Researcher: The target is a gamma-glutamylcyclotransferase family protein from Gammaproteobacteria: MNHLHQAIQRCPRVAVYGTLKHGHRNHHWLNGADMLGQDRLTGITLYDLGPYPGAKLTPSTGVTVEVYAINAEQLARLDQLEGYFHHAPSQGLYNRTTLPTQYGDAWCYIYNPAVEQGSLMDSGEW

The starting design is a 94-residue minibinder: HVNPEDLTREEKFERMGNAHRIALNEARAAGDHKLISLLGESLRGIAQVFLRPGPPDPDDLRETLSYIEKAIPRIGDPEVRDLMEDAKEILKHV

Predicted starting complex, target first:
């Protein structure tokens, strides 16, 4: 719990690019969170993994994200959904890092496993 | 070897997470993208089962068990397979 409060104290926002976006199957995990708006991030690259997308920390022409204001409890739920392990971040399905957005810095989930370049989504849209 | 009836909900959830973390580490080392995908879907199902309020949806339980059952035969290390078998048994008793 302390690490979640510290994370939110550092950055009380999340930028989502996949199944958490409005109208997608996991959006309900953000119920109660205020949507701040949409942004396009050039610091990540989007990959189609089949049932869900993943982002890598590499430059791109842009990935469309939705940015939400969240609290520690909501971040805890998102961490569990994304398979993020605080004590071993590189061993999770996703890691997370802060990235700048027009609404301030936001946590962004970054896919740990290797990706095939052929799965690249040039559109930046999931 | 763990009896699920002896575990709290929080202990069940922690054991589920640990088993999946260890299995993911092996799957990445082996380059087994199918196993990685199965474990990812299973982790998402575990979130649906453990982190939503109220009793778990039987369809979510069934689907998550299916992903675990498909993942287990792809795991090469027998100790890691045993951890995932334990996770499967825990989930059956949720």
């Amino acid at each position: 719990m302390n690490h979640l409060h510290q994370a939110i104290q550092r950055c009380p926002r999340v930028a989502v690019y996949g199944t958490l976006k409005h109208g997608h199957r996991n959006h309900h995990w953000l119920n109660g969170a205020d949507m701040l708006g949409q942004d396009r991030l050039t610091g990540i690259t989007l990959y189609d993994l089949g049932p869900y997308p993943g982002a890598k920390l590499t430059p791109s022409t842009g990935v469309t994200v939705e940015v939400y204001a969240i609290n520690a409890e909501q971040l805890a739920r998102l961490d569990q959904l994304e398979g993020y392990f605080h004590h071993a971040p590189s061993q999770g399905l996703y890691n997370r890092t802060t990235l700048p957005t027009q609404y301030g810095d936001a946590w962004c989930y970054i896919y740990n496993p290797a990706v095939e370049q052929g799965s690249l989504m040039d559109s930046g849209e999931w | 070897h763990v009896n699920p009836e002896d575990l709290t909900r929080e202990e069940k959830f922690e054991r589920m997470g640990n088993a999946h973390r260890i299995a993911l580490n092996e799957a990445r080392a082996a380059g087994d993208h199918k196993l990685i995908s199965l474990l990812g879907e299973s982790l998402r199902g575990i979130a649906q089962v453990f982190l939503r309020p109220g009793p778990p949806d039987p369809d979510d339980l069934r689907e998550t068990l299916s992903y675990i059952e498909k993942a287990i035969p792809r795991i090469g290390d027998p100790e890691v397979r045993d951890l995932m078998e334990d996770a499967k048994e825990i989930l059956k008793h949720v």

Where do they meet?

Modeller: Binder helix 1 lies against the target's loop residues Phe85, Gln91, Leu93 and Pro113. Helix 2 meets target Arg25 and Pro51, and a helical patch including Trp29, Gln80 and Leu81. All structures and binding effects here are computed, with none measured experimentally.

Researcher: What does A47G do in helix 2?

Modeller: It is predicted to weaken binding. Ala47 rests against target Trp29, Gln80 and Leu81. The variant has no reliable pose, but losing the methyl group could cost both packing and helix stability.

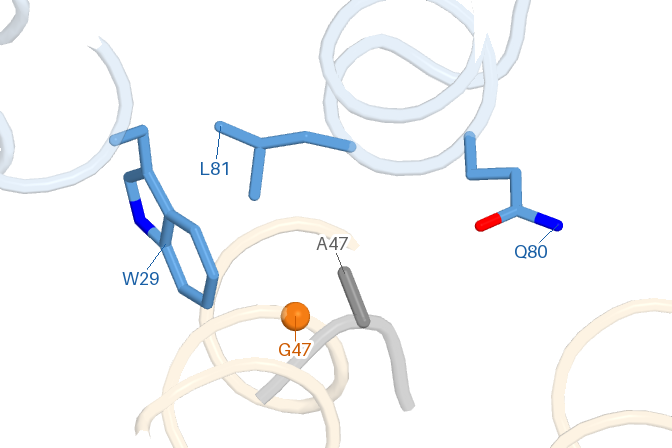
A47G, with the old side chain gray, the new residue orange, and target Trp29, Gln80 and Leu81 blue. The close-ups each come from a single predicted structure, whose polar contacts are dashed; the text counts only contacts that most of the models share.

Researcher: And L24H, in helix 1?

Modeller: Predicted binding weakens. Leu24 sits against target Leu93. Histidine's placement is uncertain, though a polar ring probably suits that hydrophobic neighbour less well.

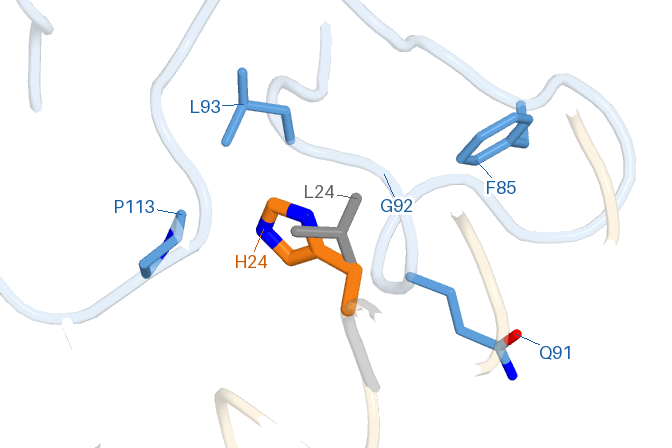
L24H overlaid on the reference pose, near target Gly92 and Leu93.

Researcher: What about R44G, in helix 2?

Modeller: This is also expected to weaken binding. Arg44 contacts target Leu81, despite lying near positively charged target Arg25. No dependable pose emerges; lost packing or a looser helix may outweigh any relief from repulsion.

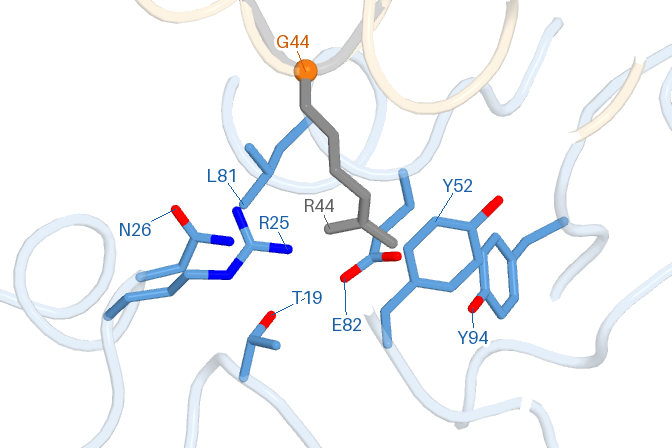
R44G overlaid on the reference pose, near target Arg25, Leu81 and Glu82.

Researcher: How does E41L fare on the same helix?

Modeller: It is predicted to strengthen binding greatly and becomes the reference, the design that subsequent mutations build on. Glu41 forms a salt bridge with target Arg25 and touches Pro51. Leucine gives up the bridge and lies against target Pro51 and Tyr52, suggesting that these rings favor a nonpolar partner. Binder Arg28 also shifts its backbone hydrogen bonding away from target Gln91 and Gly92 toward Asn112.

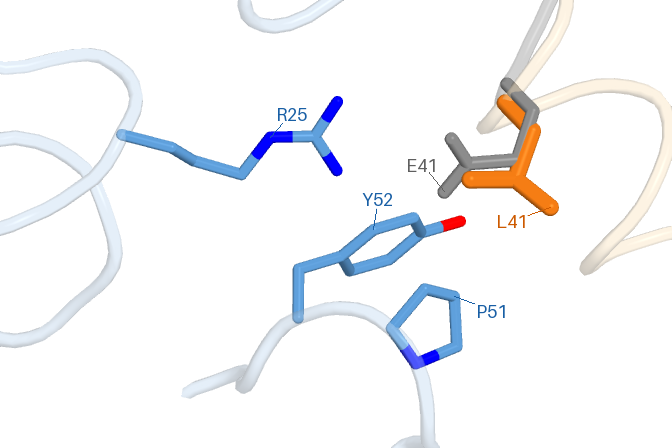
E41L beside target Arg25, Pro51 and Tyr52.

Researcher: What happens with A47M?

Modeller: Modelled binding weakens sharply. In this reference, Ala47 nestles against target Leu81. Methionine cannot be placed with confidence and may simply be too long for the space.

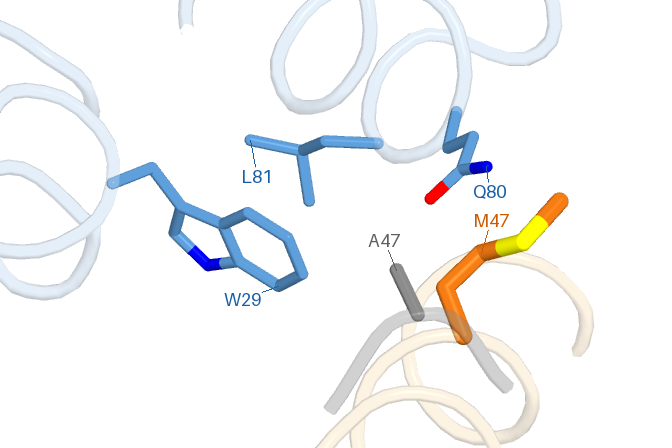
A47M beside target Trp29, Gln80 and Leu81.

Researcher: And R28H, in helix 1?

Modeller: It is predicted to weaken binding greatly. Arg28 hydrogen-bonds to the target backbone at Ser90 and Asn112 and lies along Asn112 and Pro113. The variant's pose is unresolved, but a short, rigid histidine may lack the necessary reach.

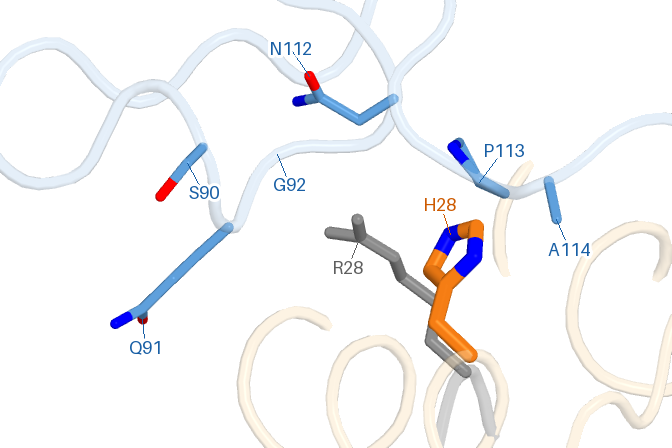
R28H overlaid on the reference pose, near target Ser90, Asn112 and Pro113.

Researcher: What about R28M?

Modeller: That is predicted to strengthen binding, and it is carried forward. Methionine forgoes arginine's hydrogen bonds but packs against target Gln91, Asn112 and Pro113, so flexible reach seems more useful here than charge. Binder Leu24 gains contact with target Gly92, while binder Asn25 loses a hydrogen bond to target Gln91.

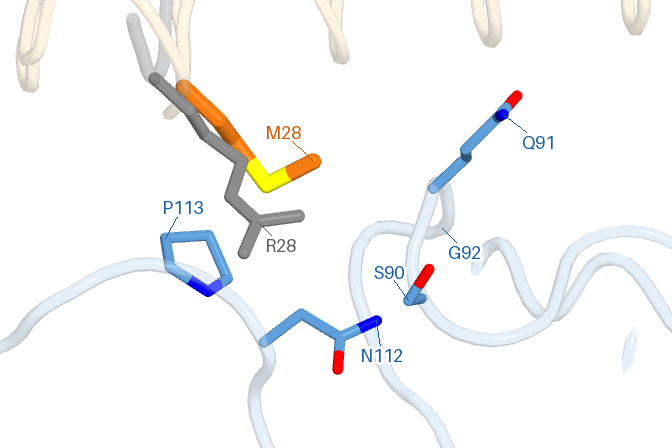
R28M beside target Gln91, Asn112 and Pro113.

Researcher: How does L51Q do, at the end of helix 2?

Modeller: Predicted binding strengthens, making this the reference. Leu51 touches target Trp29 and Gln80, whereas glutamine keeps only Trp29. The benefit may be indirect: binder Gln48 gains a hydrogen bond to Trp29 and Ala47 gains contact with Gln80, although binder His33 and Arg52 lose contacts.

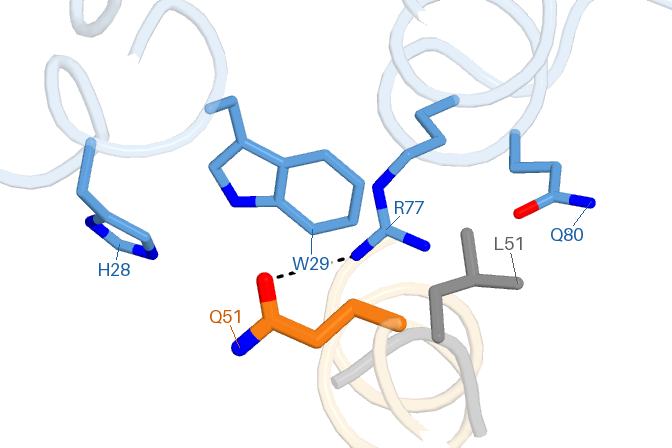
L51Q beside target Trp29, Arg77 and Gln80.

Researcher: And N18E, in helix 1?

Modeller: Computed binding is essentially unchanged, so the reference stays. Asn18 has no consistent partner, and glutamate only grazes target Phe85.

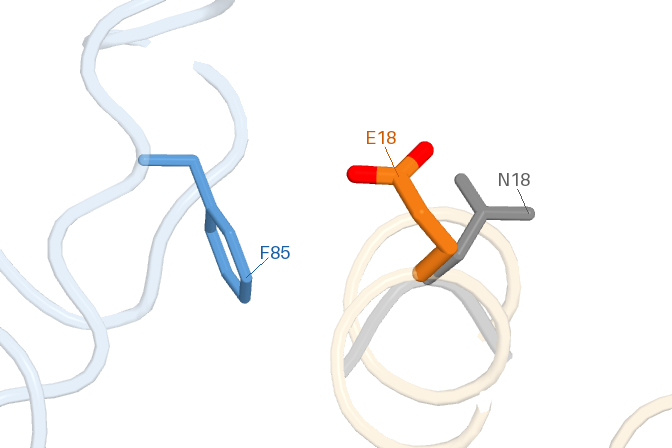
N18E beside target Phe85.

Researcher: What does L24H/S37W/A47F/Q48Y do?

Modeller: The combination is predicted to weaken binding severely. In the reference, Leu24 meets target Gly92 and Leu93, Ser37 skims target Pro51 and Tyr52, Ala47 contacts target Trp29 and Gln80, and Gln48 hydrogen-bonds to that tryptophan. There is no trustworthy pose for the variant. Three new aromatic side chains could crowd helix 2's binding face, and L24H is unfavorable alone, but the loss cannot be assigned to one mutation.

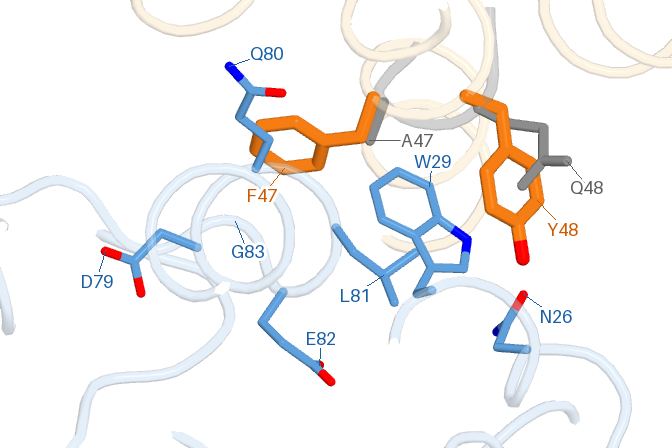
A47F/Q48Y overlaid on the reference pose, near target Trp29, Gln80 and Leu81.

Researcher: And F13Q/N25Q/S37W/A47S?

Modeller: Binding is expected to weaken greatly. In helix 1, Gln13 replaces phenylalanine's packing against target Gln80 with a hydrogen bond, while Gln25 loses asparagine's bond to the target's Gln91 backbone. Trp37 bonds to the target backbone at Leu49, and Ser47 does so at Gln80 and Leu81, but Gln48 loses its bond to target Trp29. The new bonds may not repay the cost of stripping water from polar groups, though no single cause is isolated.

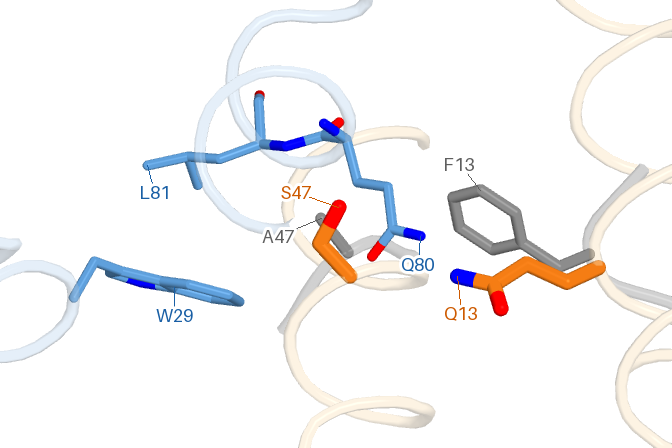
A47S/F13Q beside target Trp29, Gln80 and Leu81.

Researcher: What about N25Q alone?

Modeller: It leaves predicted binding about the same and is not kept. Glutamine still rests against target Gln91 without the backbone hydrogen bond, and binder Gln48 again loses its bond to target Trp29. Neither bond appears essential.

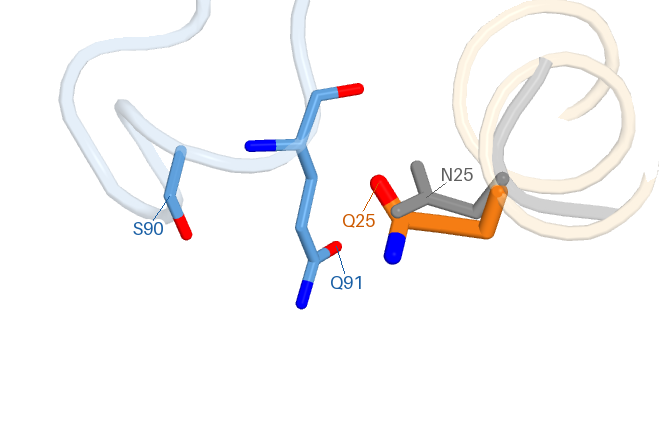
N25Q beside target Ser90 and Gln91.

Researcher: How does the trial of N25Q/L41A/R44D/Q51L turn out?

Modeller: It is predicted to weaken binding. Ala41 merely brushes target Tyr52, where leucine covers both Pro51 and Tyr52. Arg44 in the reference bonds to target Thr19, contacts Tyr52 and Leu81, and forms a salt bridge with Glu82; aspartate keeps Leu81 but pairs with target Arg25 and Asn26. Gln25 stays against target Gln91, and Leu51 regains target Gln80. Reduced packing around Tyr52 may outweigh the new polar contacts, but the mutations' effects are entangled.

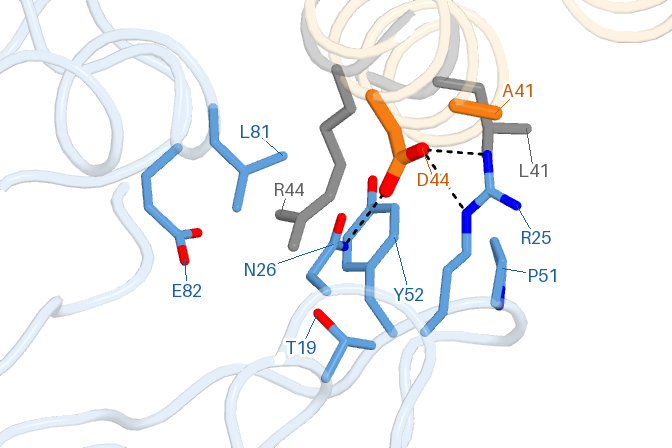
R44D/L41A beside target Arg25, Asn26, Pro51, Tyr52 and Glu82.

Researcher: And N18E/N25Q/F50N/Q51L?

Modeller: Together they are predicted to strengthen binding, and all four enter the reference. Glu18 hydrogen-bonds to target His87, and Asn50 in helix 2 to target Gln80, both from positions that previously lack a steady partner. Gln25 retains contact with target Gln91. Leu51 extends beyond target Trp29 to Arg77, Gln80 and Leu81. Elsewhere, binder Leu43 gains target Phe85, while binder Phe13 leaves Gln80. N18E and N25Q are each neutral alone, and Q51L reverses an earlier gain, so F50N or cooperation among the mutations may be responsible; no variant separates these possibilities.

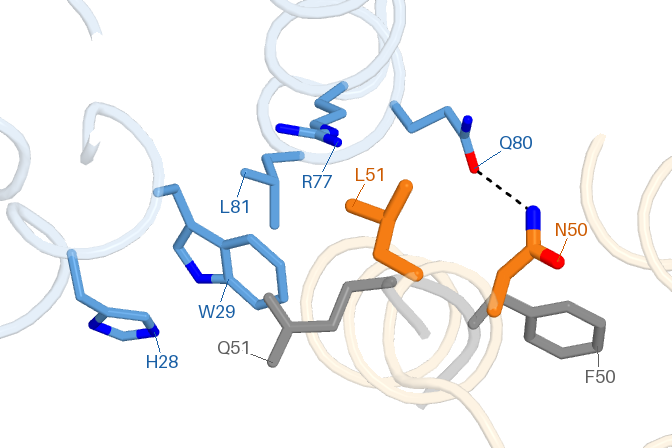
Q51L/F50N beside target Trp29, Arg77, Gln80 and Leu81.

Researcher: What does G17T/G40F/A47I/Q48E do?

Modeller: A large weakening of binding is predicted. Thr17 in helix 1 loses glycine's faint contact with target Phe85. In helix 2, Phe40 presses against target Tyr52, Glu82, Leu93 and Tyr94, a surface glycine hardly reaches. Ile47 exchanges target Leu81 for Trp29, and Glu48 adds hydrogen bonds to target His28 and Trp29. Meanwhile, binder Arg21 and Leu24 lose target Gln91 and Gly92, respectively. The added bulk may collectively push helix 1 away from that loop.

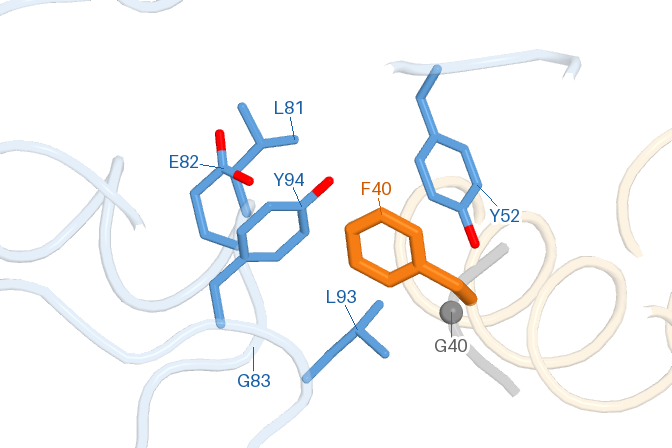
G40F beside target Tyr52, Glu82, Leu93 and Tyr94.

Researcher: And R52H, in the loop after helix 2?

Modeller: Modelled binding holds roughly steady, and the reference keeps arginine. Histidine loses Arg52's contact with target Trp29, suggesting that it contributes little.

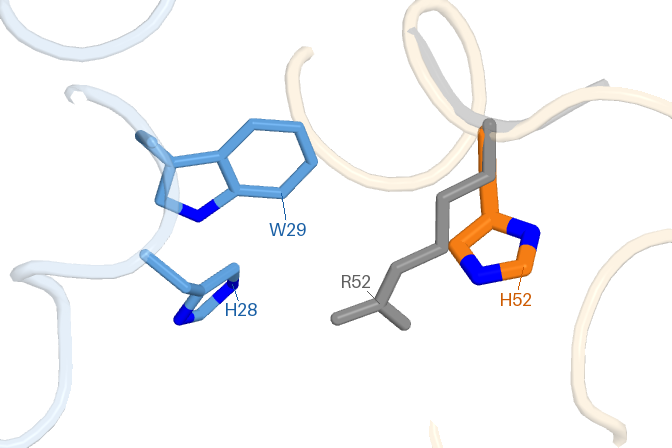
R52H beside target His28 and Trp29.

Researcher: Which design is best overall?

Modeller: The one carrying N18E/N25Q/R28M/E41L/F50N, which is predicted to bind far more strongly than the start: HVNPEDLTREEKFERMGEAHRIALQEAMAAGDHKLISLLGLSLRGIAQVNLRPGPPDPDDLRETLSYIEKAIPRIGDPEVRDLMEDAKEILKHV

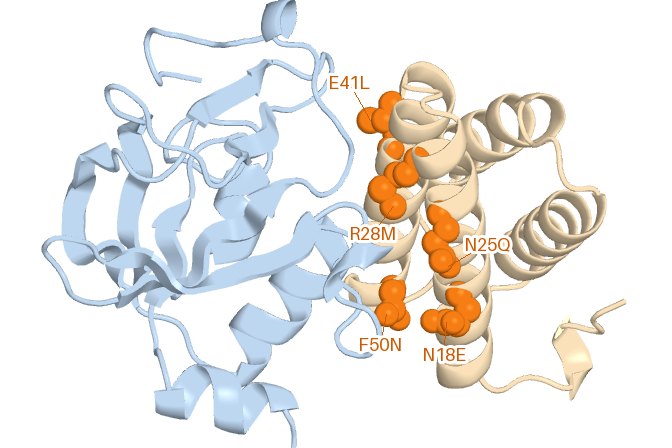
The final complex, with the target pale blue, the binder pale orange and side chains differing from the start as orange spheres.

Researcher: So what does this target want from a binder?

Modeller: The predictions favor nonpolar packing against its loops: binder Leu41 on target Pro51 and Tyr52, Leu24 on target Leu93, and a flexible Met28 along target Gln91, Asn112 and Pro113. They also favor keeping Arg44 near target Glu82 and a compact Ala47 against target Gln80 and Leu81. Binder position 51 accepts leucine or glutamine beside target Trp29, apparently depending on its neighbours. Polar Glu18 and Asn50, facing target His87 and Gln80, are supported only in combination.

On the binder, the predictions argue against histidine at 24 or 28, glycine at 44 or 47, and bulky residues at 47. They also caution against trading close packing for extra hydrogen bonds or salt bridges.